A binder for the PTS EIIA type-2 domain-containing protein of Enterococcus faced a chemically mixed site. Aliphatic side chains and a methionine lay among acidic loop residues and the basic residues of a helix. Covering the nonpolar surface meant also approaching charges and backbone groups that give up their water only at a cost.

The target sequence was: MKDDWIQYQIPLLLVSKNEVYEWLAHQLYPQAINKKDGIYQALLAREAIGNIQIDEGVILPHIENELVTKTRVMILPLKNRIVKWSNEVSQVELIIAVFLAPNESLEIKRQLATFMRCLANEQVIQALKKGKKLEEI

The starting design, a 90-residue minibinder, was: GIAEEELRDFSKAVYKKVKKLVELGLEAAAFTLVLVLLGLAFPQLTNPKRLLALVGRVVAKAGAEPDEERFYEYFRSKVLASYQADLADQ

The predicted pose of the binder on its target:
């Protein structure tokens, strides 16, 4: 489970969906404004077609898009819960963002699948909420 | 193909988590979790419409089935049938 494509953040102070999506898009494109906006809009569009919550207080924004040049997962525990994320999602305390490059290799997809299976484990979810890495669990 | 160990490991994780989420009234989260997990864990499942139908059946069965082993038998059967149907479309 030691993978360079998983990025763990120290607990962040972000207070709204818009701030979270802007922060994520900025990590992918800190200087290319049009591409940053493309990522931001893709995140909104994913949520418009379906729910992204996967556990109590945990959301998994995820996109597969030509603007994603490198598959990566970003683990964002929040310092303070976002009380109202959307009309359907509240009390968000952990964000697990998944960016999948188009035509990604089977090996990386299998590694991502292994990571995703770990998220079904409640102890893993609780540890990630506290800012721990998978290898520390 | 699809490995038996992957099917059993996935079934065990999905069953426990889906039951918890349904008990909490979070059926939409259960659907999302299973959709993401199946789509990533079984890249051999290539038809998006068939995958969505499979997810719905898996969530419903996990929530209703009190026996984890009977859920596994159902899950295994449905995943393999979906895979065979995808192969036939190719």
């Amino acid at each position: 489970m030691k993978d360079d494509w998983i990025q763990y953040q120290i607990p962040l102070l972000l207070v709204s969906k818009n701030e979270v999506y802007e922060w994520l898009a900025h990590q992918l494109y800190p200087q290319a404004i049009n591409k940053k906006d493309g990522i931001y809009q893709a995140l909104l569009a994913r949520e418009a077609i379906g729910n992204i919550q996967i556990d109590e207080g945990v959301i998994l924004p995820h996109i597969e898009n030509e603007l994603v040049t490198k598959t990566r997962v970003m683990i964002l525990p929040l310092k303070n819960r976002i009380v109202k994320w959307s009309n359907e999602v509240s009390q968000v305390e952990l964000i697990i963002a998944v960016f999948l490059a188009p035509n990604e290799s089977l090996e990386i997809k299998r590694q991502l699948a292994t990571f995703m299976r770990c998220l079904a484990n409640e102890q893993v979810i609780q540890a990630l909420k506290k800012g721990k890495k998978l290898e520390e669990i | 193909g699809i490995a038996e160990e992957e099917l059993r490991d996935f079934s065990k994780a999905v069953y426990k988590k889906v039951k918890k989420l349904v008990e909490l009234g979070l059926e939409a989260a259960a659907f999302t979790l299973v959709l993401v997990l199946l789509g990533l864990a079984f890249p051999q499942l290539t038809n998006p419409k068939r995958l969505l139908a499979l997810v719905g059946r898996v969530v419903a069965k996990a929530g209703a089935e009190p026996d984890e082993e009977r859920f596994y038998e159902y899950f295994r059967s449905k995943v393999l049938a979906s895979y065979q149907a995808d192969l036939a479309d190719q």

All structures and outcomes here came from computational prediction, with no assay behind them. Each trial mutated the incumbent, the best binder design up to that point, and was judged against it.

Trial 1 combined A29→L and L37→W in the binder's second helix, where A29 had rested on target Q53 and I54, and L37 on target M116. Our calculations indicated that the pair strongly disfavored complex formation. The variant could not be placed reliably on the target. Added bulk may have disturbed the seating of the helix, but neither mutation could be blamed individually.

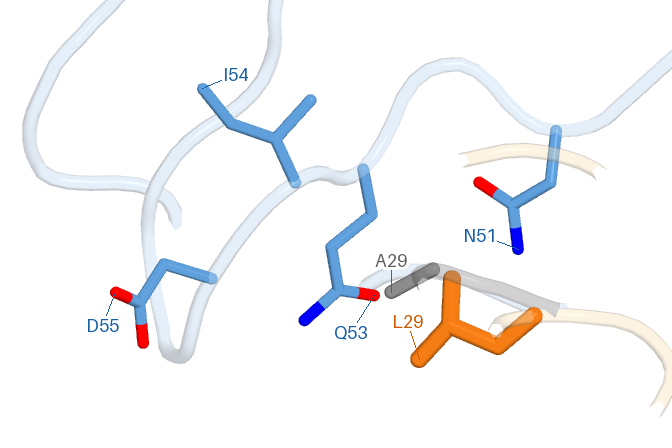
A29→L near target N51, Q53, I54 and D55, with the old side chain gray, the new one orange and target residues blue. The close-ups each come from a single predicted structure, whose polar contacts are dashed; the discussion ignores those that don't recur across predictions.

Trial 2 introduced T32→Y and P43→F. In the second helix, T32 had hydrogen-bonded to the backbone of target N51 and touched I52, while P43, in a loop, had met target L106. The prediction: binding deteriorated sharply versus the incumbent. No dependable arrangement of the complex emerged. Tyrosine holds its hydroxyl much farther out than threonine does and may have forfeited the hydrogen bond, although losing proline's rigidity could also have mattered.

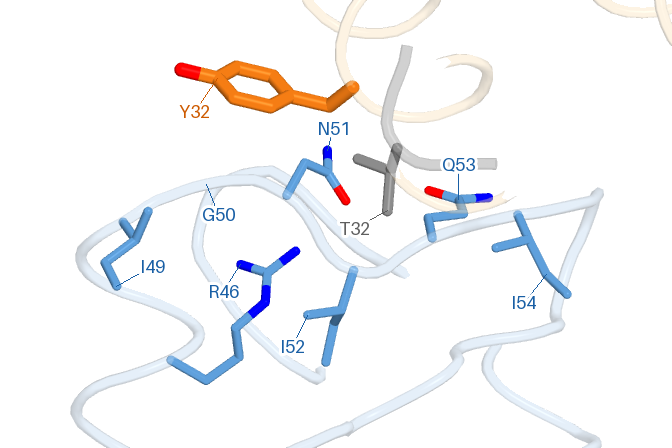
T32→Y beside target R46, N51, I52 and I54.

Trial 3 made A41→M in the second helix, where alanine had only grazed target A113. The modelled interaction was essentially unaffected, and the incumbent stayed. Methionine lay against A113, in a contact perhaps too peripheral to repay the ordering of a flexible side chain.

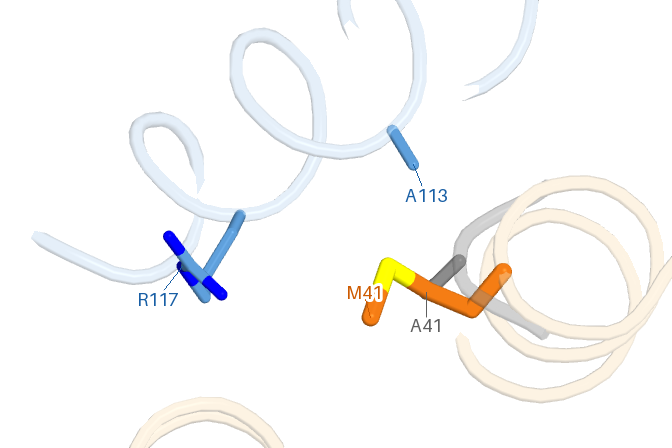
A41→M with target A113 and R117.

Trial 4 placed A60→E in the third helix, at a position with no persistent target contact. Our calculations indicated that it was neutral toward complex formation, and it was not kept. Glutamate found no partner either, which probably explained the indifference.

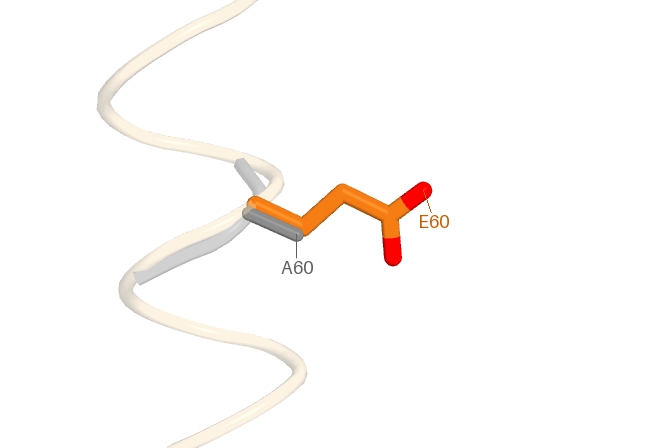
A60→E, with no target residue near enough to be drawn.

Trial 5 paired L24→K in the first helix with A41→V. L24 had leaned on target E56, and A41 had brushed target A113. The computed result: binding improved, and this variant became the incumbent. K24 preserved the packing on E56 and added a salt bridge to it, while V41 touched target R117; binder K20 lost its bridge to target E122. Lysine plausibly suited the acidic loop by offering both a hydrocarbon stem and a positive tip, though its contribution was not separated from valine's.

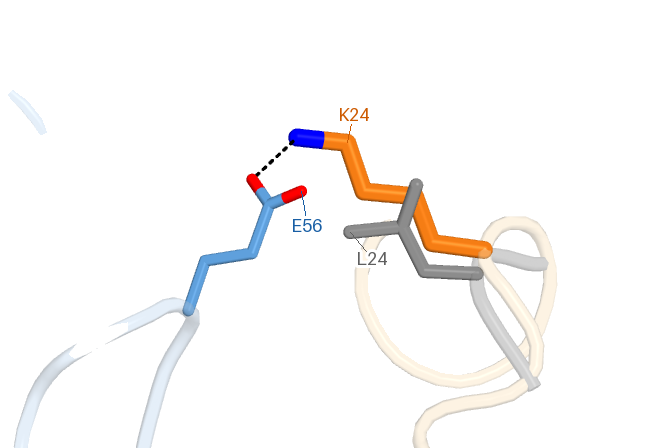
L24→K beside target E56.

Trial 6 combined K17→N and T32→L. From the first helix, K17 had formed salt bridges with target D55 and E122 and touched A120; T32 had bonded to the target's N51 backbone and touched I52 and I54. The predicted interaction suffered badly, leaving no trustworthy bound geometry. Asparagine lacks the charge and leucine the hydroxyl, so either or both may have removed a polar anchor.

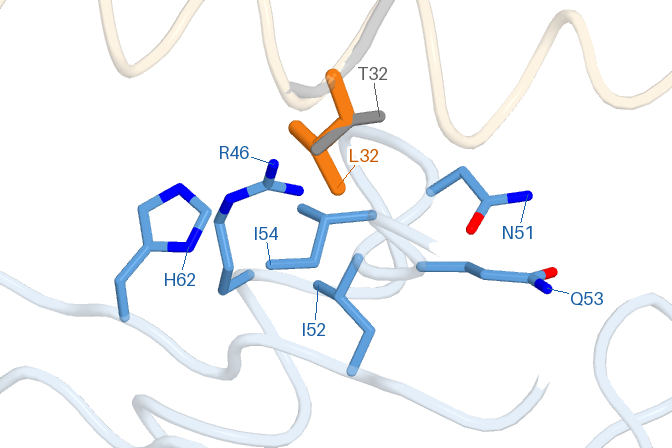
T32→L, laid onto the earlier design's pose, near target N51, I52, I54 and H62.

Trial 7 brought L33→Y to the second helix and G63→A to the third. L33 had contacted target I54, whereas G63 had no regular partner. Our calculations indicated that the pair strongly favored complex formation, and both were carried forward. Y33 retained I54, reached target M116 and hydrogen-bonded to its backbone. Binder D9 and F10 gained packing on target R117, while binder L37 lost M116 and R117, and binder K17 its bridge to E122. Tyrosine, covering nonpolar surface while satisfying a backbone group, was the likelier cause, but A63 might have steadied its helix from outside the interface.

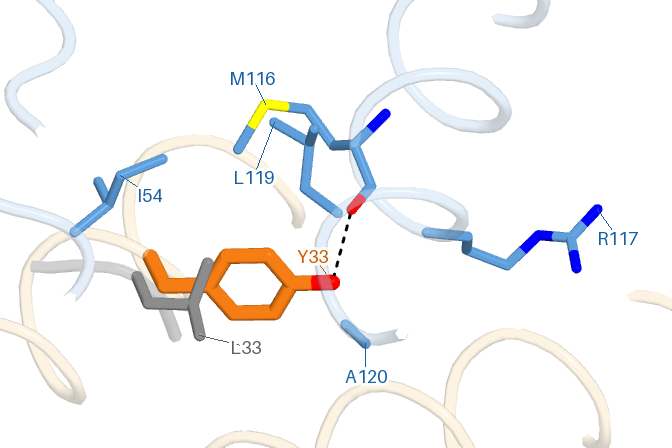
L33→Y among target I54, M116, R117, L119 and A120.

Trial 8 tested F10→E with Y33→V. F10, in the first helix, had covered target A113 and R117, and Y33 had spanned target I54 and M116. The prediction: binding fell far below that of the incumbent. E10 formed a salt bridge with R117, but V33 reached only I54, and binder K24 lost its bridge to target E56. The new ion pair apparently could not compensate for the lost aromatic packing and hydrogen bond.

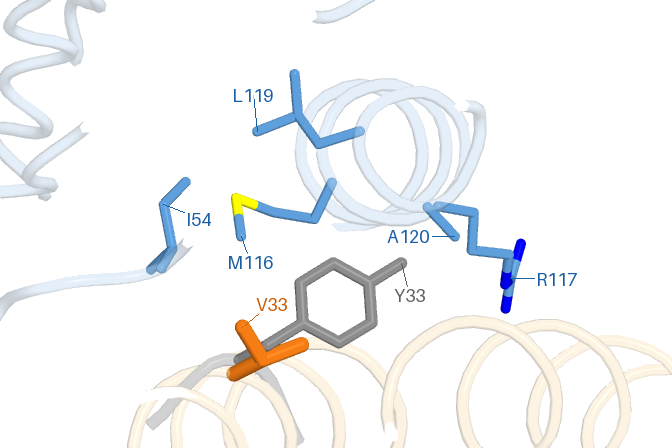
Y33→V with target I54, M116 and their neighbors.

Trial 9 made L21→F in the first helix, where leucine had lain against target D55. The modelled interaction suffered. F21 added target I54, and the binder's first helix picked up target R110, yet D55 lost its packing with binder K17 and its salt bridge with binder K24. The ring may have crowded these lysines away from their partner.

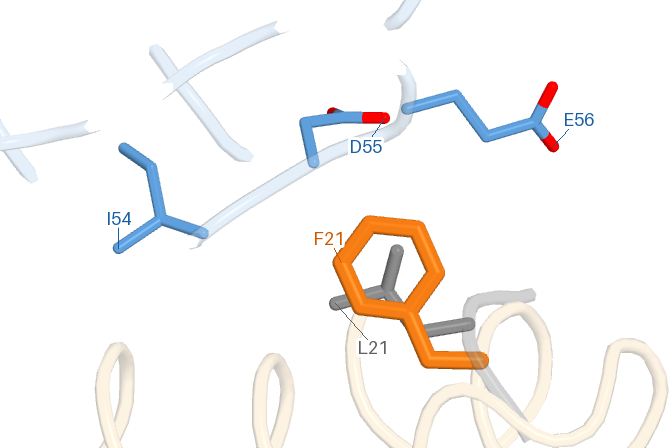
L21→F beside target I54, D55 and E56.

Trial 10 joined A13→W in the first helix to A29→L. A13 had touched target R117, and A29 target Q53 and I54. Our calculations indicated that these mutations greatly disfavored complex formation. W13 met R117 and A120, L29 exchanged I54 for D55, and the binder shifted, its K17, L21 and K24 each losing an interaction with target D55. One or both larger side chains probably pushed the helices out of register.

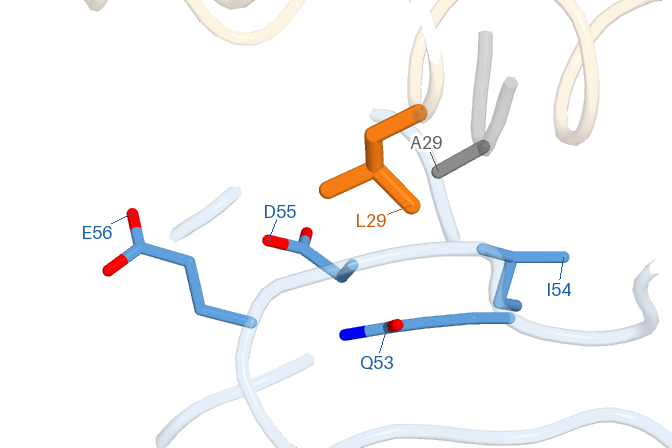
A29→L against target Q53, I54, D55 and E56.

Trial 11 made F10→T, replacing the ring that had rested on target A113 and R117. The computed result: binding improved, giving a new incumbent. T10 hydrogen-bonded to R117, binder L37 regained that arginine, and binder K17 reached target L119, although the binder's P43 lost its contacts. A small polar residue seemed to engage the arginine while letting its neighbors settle.

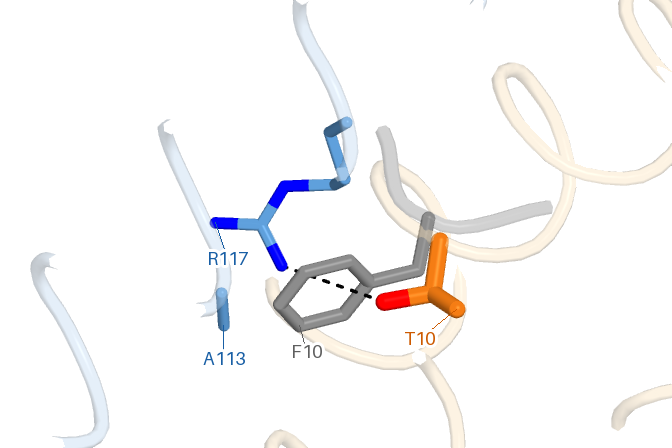
F10→T with target A113 and R117.

Trial 12 combined A13→G and L21→H, whose original side chains had touched target R117 and D55, respectively. The predicted interaction suffered. G13 merely skimmed target A120; H21 kept D55 and hydrogen-bonded to the backbone of target I54, but binder K24 lost its bridge to D55. A ring at position 21 may again have disturbed that pairing, and glycine may have loosened the helix.

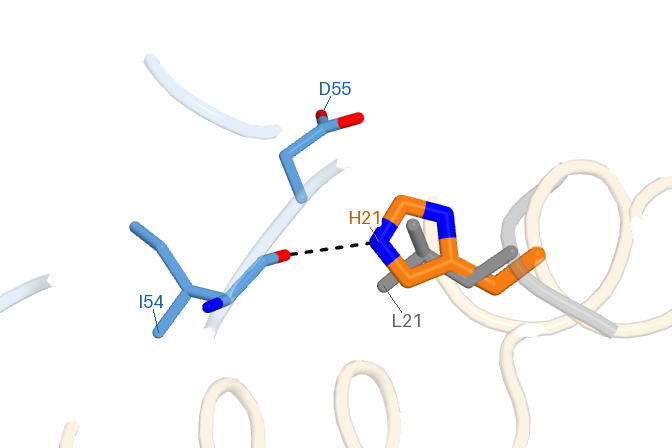
L21→H beside target I54 and D55.

Trial 13 introduced K17→W and T32→H. K17 had paired with target D55, touched L119 and A120, and bonded to the L119 backbone; T32 had held the target's N51 backbone, I52 and I54. Our calculations indicated that the combination disfavored complex formation. W17 packed broadly and bonded to the backbone of target I54, while H32 bonded to target R46 and the L60 backbone. These contacts were presumably poorer substitutes for the originals, even with binder K20 now bridging to target D55 and E122.

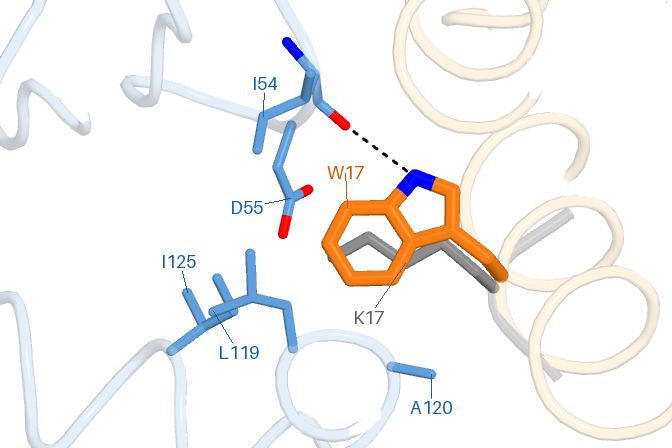
K17→W among target I54, D55, L119, A120 and I125.

Trial 14 made D9→L in the first helix, where aspartate had lain alongside target R117. The prediction: binding held steady, and the incumbent remained. Leucine touched the same arginine, suggesting that this contact depended little on charge.

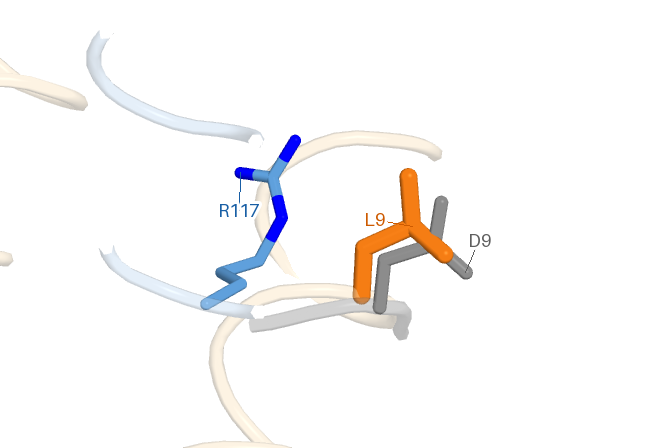
D9→L beside target R117.

Trial 15 repeated D9→L, next to target R117, and added L52→R at a third-helix position without a lasting target contact. The modelled interaction was largely unaffected, and neither mutation was retained. L9 stayed on R117, and R52 scarcely reached target I49, probably too lightly to matter.

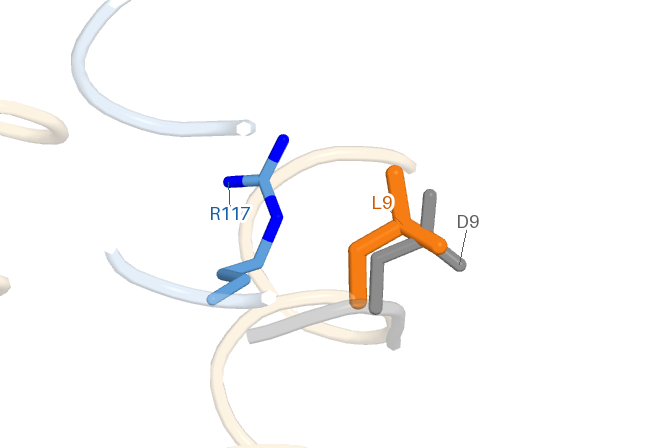
D9→L in the double mutant, with target R117.

Trial 16 combined A29→Y and L37→Y. A29 had sat on target Q53 and I54, and L37 on target A113 and R117. Our calculations indicated that the pair was about neutral toward complex formation, so the incumbent stood. Both tyrosines extended the packing, with Y29 hydrogen-bonding to Q53 and Y37 to R117. However, binder T10 lost its bond to R117 and binder K24 its bridge to target E56, so gains and losses may have cancelled. Bulk alone evidently could not explain the earlier results at these positions.

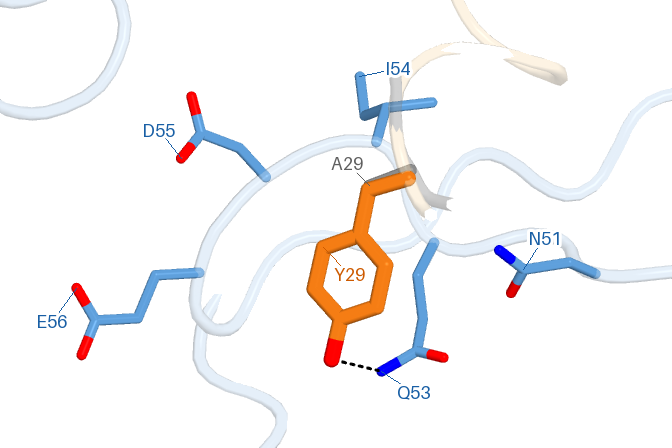
A29→Y near target Q53, I54 and D55.

The best design overall came from trial 11 and carried F10→T, L24→K, L33→Y, A41→V and G63→A. It was predicted to bind far better than the start, through a confidently modelled interface.

Its sequence was: GIAEEELRDTSKAVYKKVKKLVEKGLEAAAFTYVLVLLGLVFPQLTNPKRLLALVGRVVAKAAAEPDEERFYEYFRSKVLASYQADLADQ

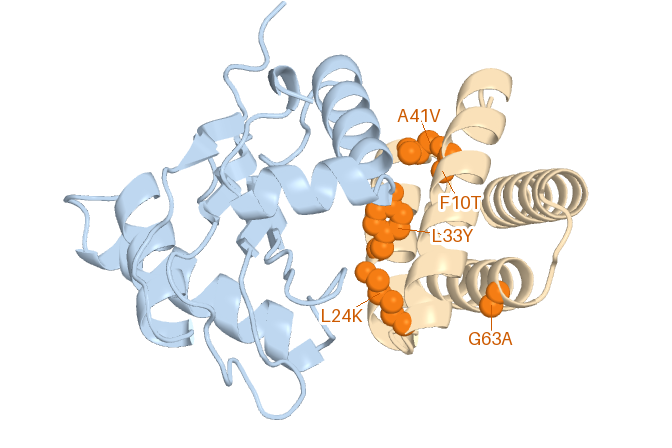
The final complex, with the target pale blue, the binder pale orange and side chains that differ from the start as orange spheres.

The predictions favored a binder that engaged this target through its first two helices. On the first, they favored lysines at 17 and 24 facing the target's acidic D55, E56 and E122, with leucine at 21 between them, and threonine at 10 and alanine at 13 beside target R117. On the second, they favored threonine at 32 and tyrosine at 33, each combining packing with a hydrogen bond to the target backbone, while binder V36, L37 and L40 supplied nonpolar cover. Binder positions 9, 41, 52 and 60 tolerated the substitutions tried.

The predictions argued against rings at binder position 21 and, on the evidence of paired mutations only, against replacing A13, K17 or T32, shortening Y33, or placing leucine at 29 or tryptophan at 37. Added contacts generally brought no predicted benefit when they came at the expense of the lysines' hold on the target's acidic loop.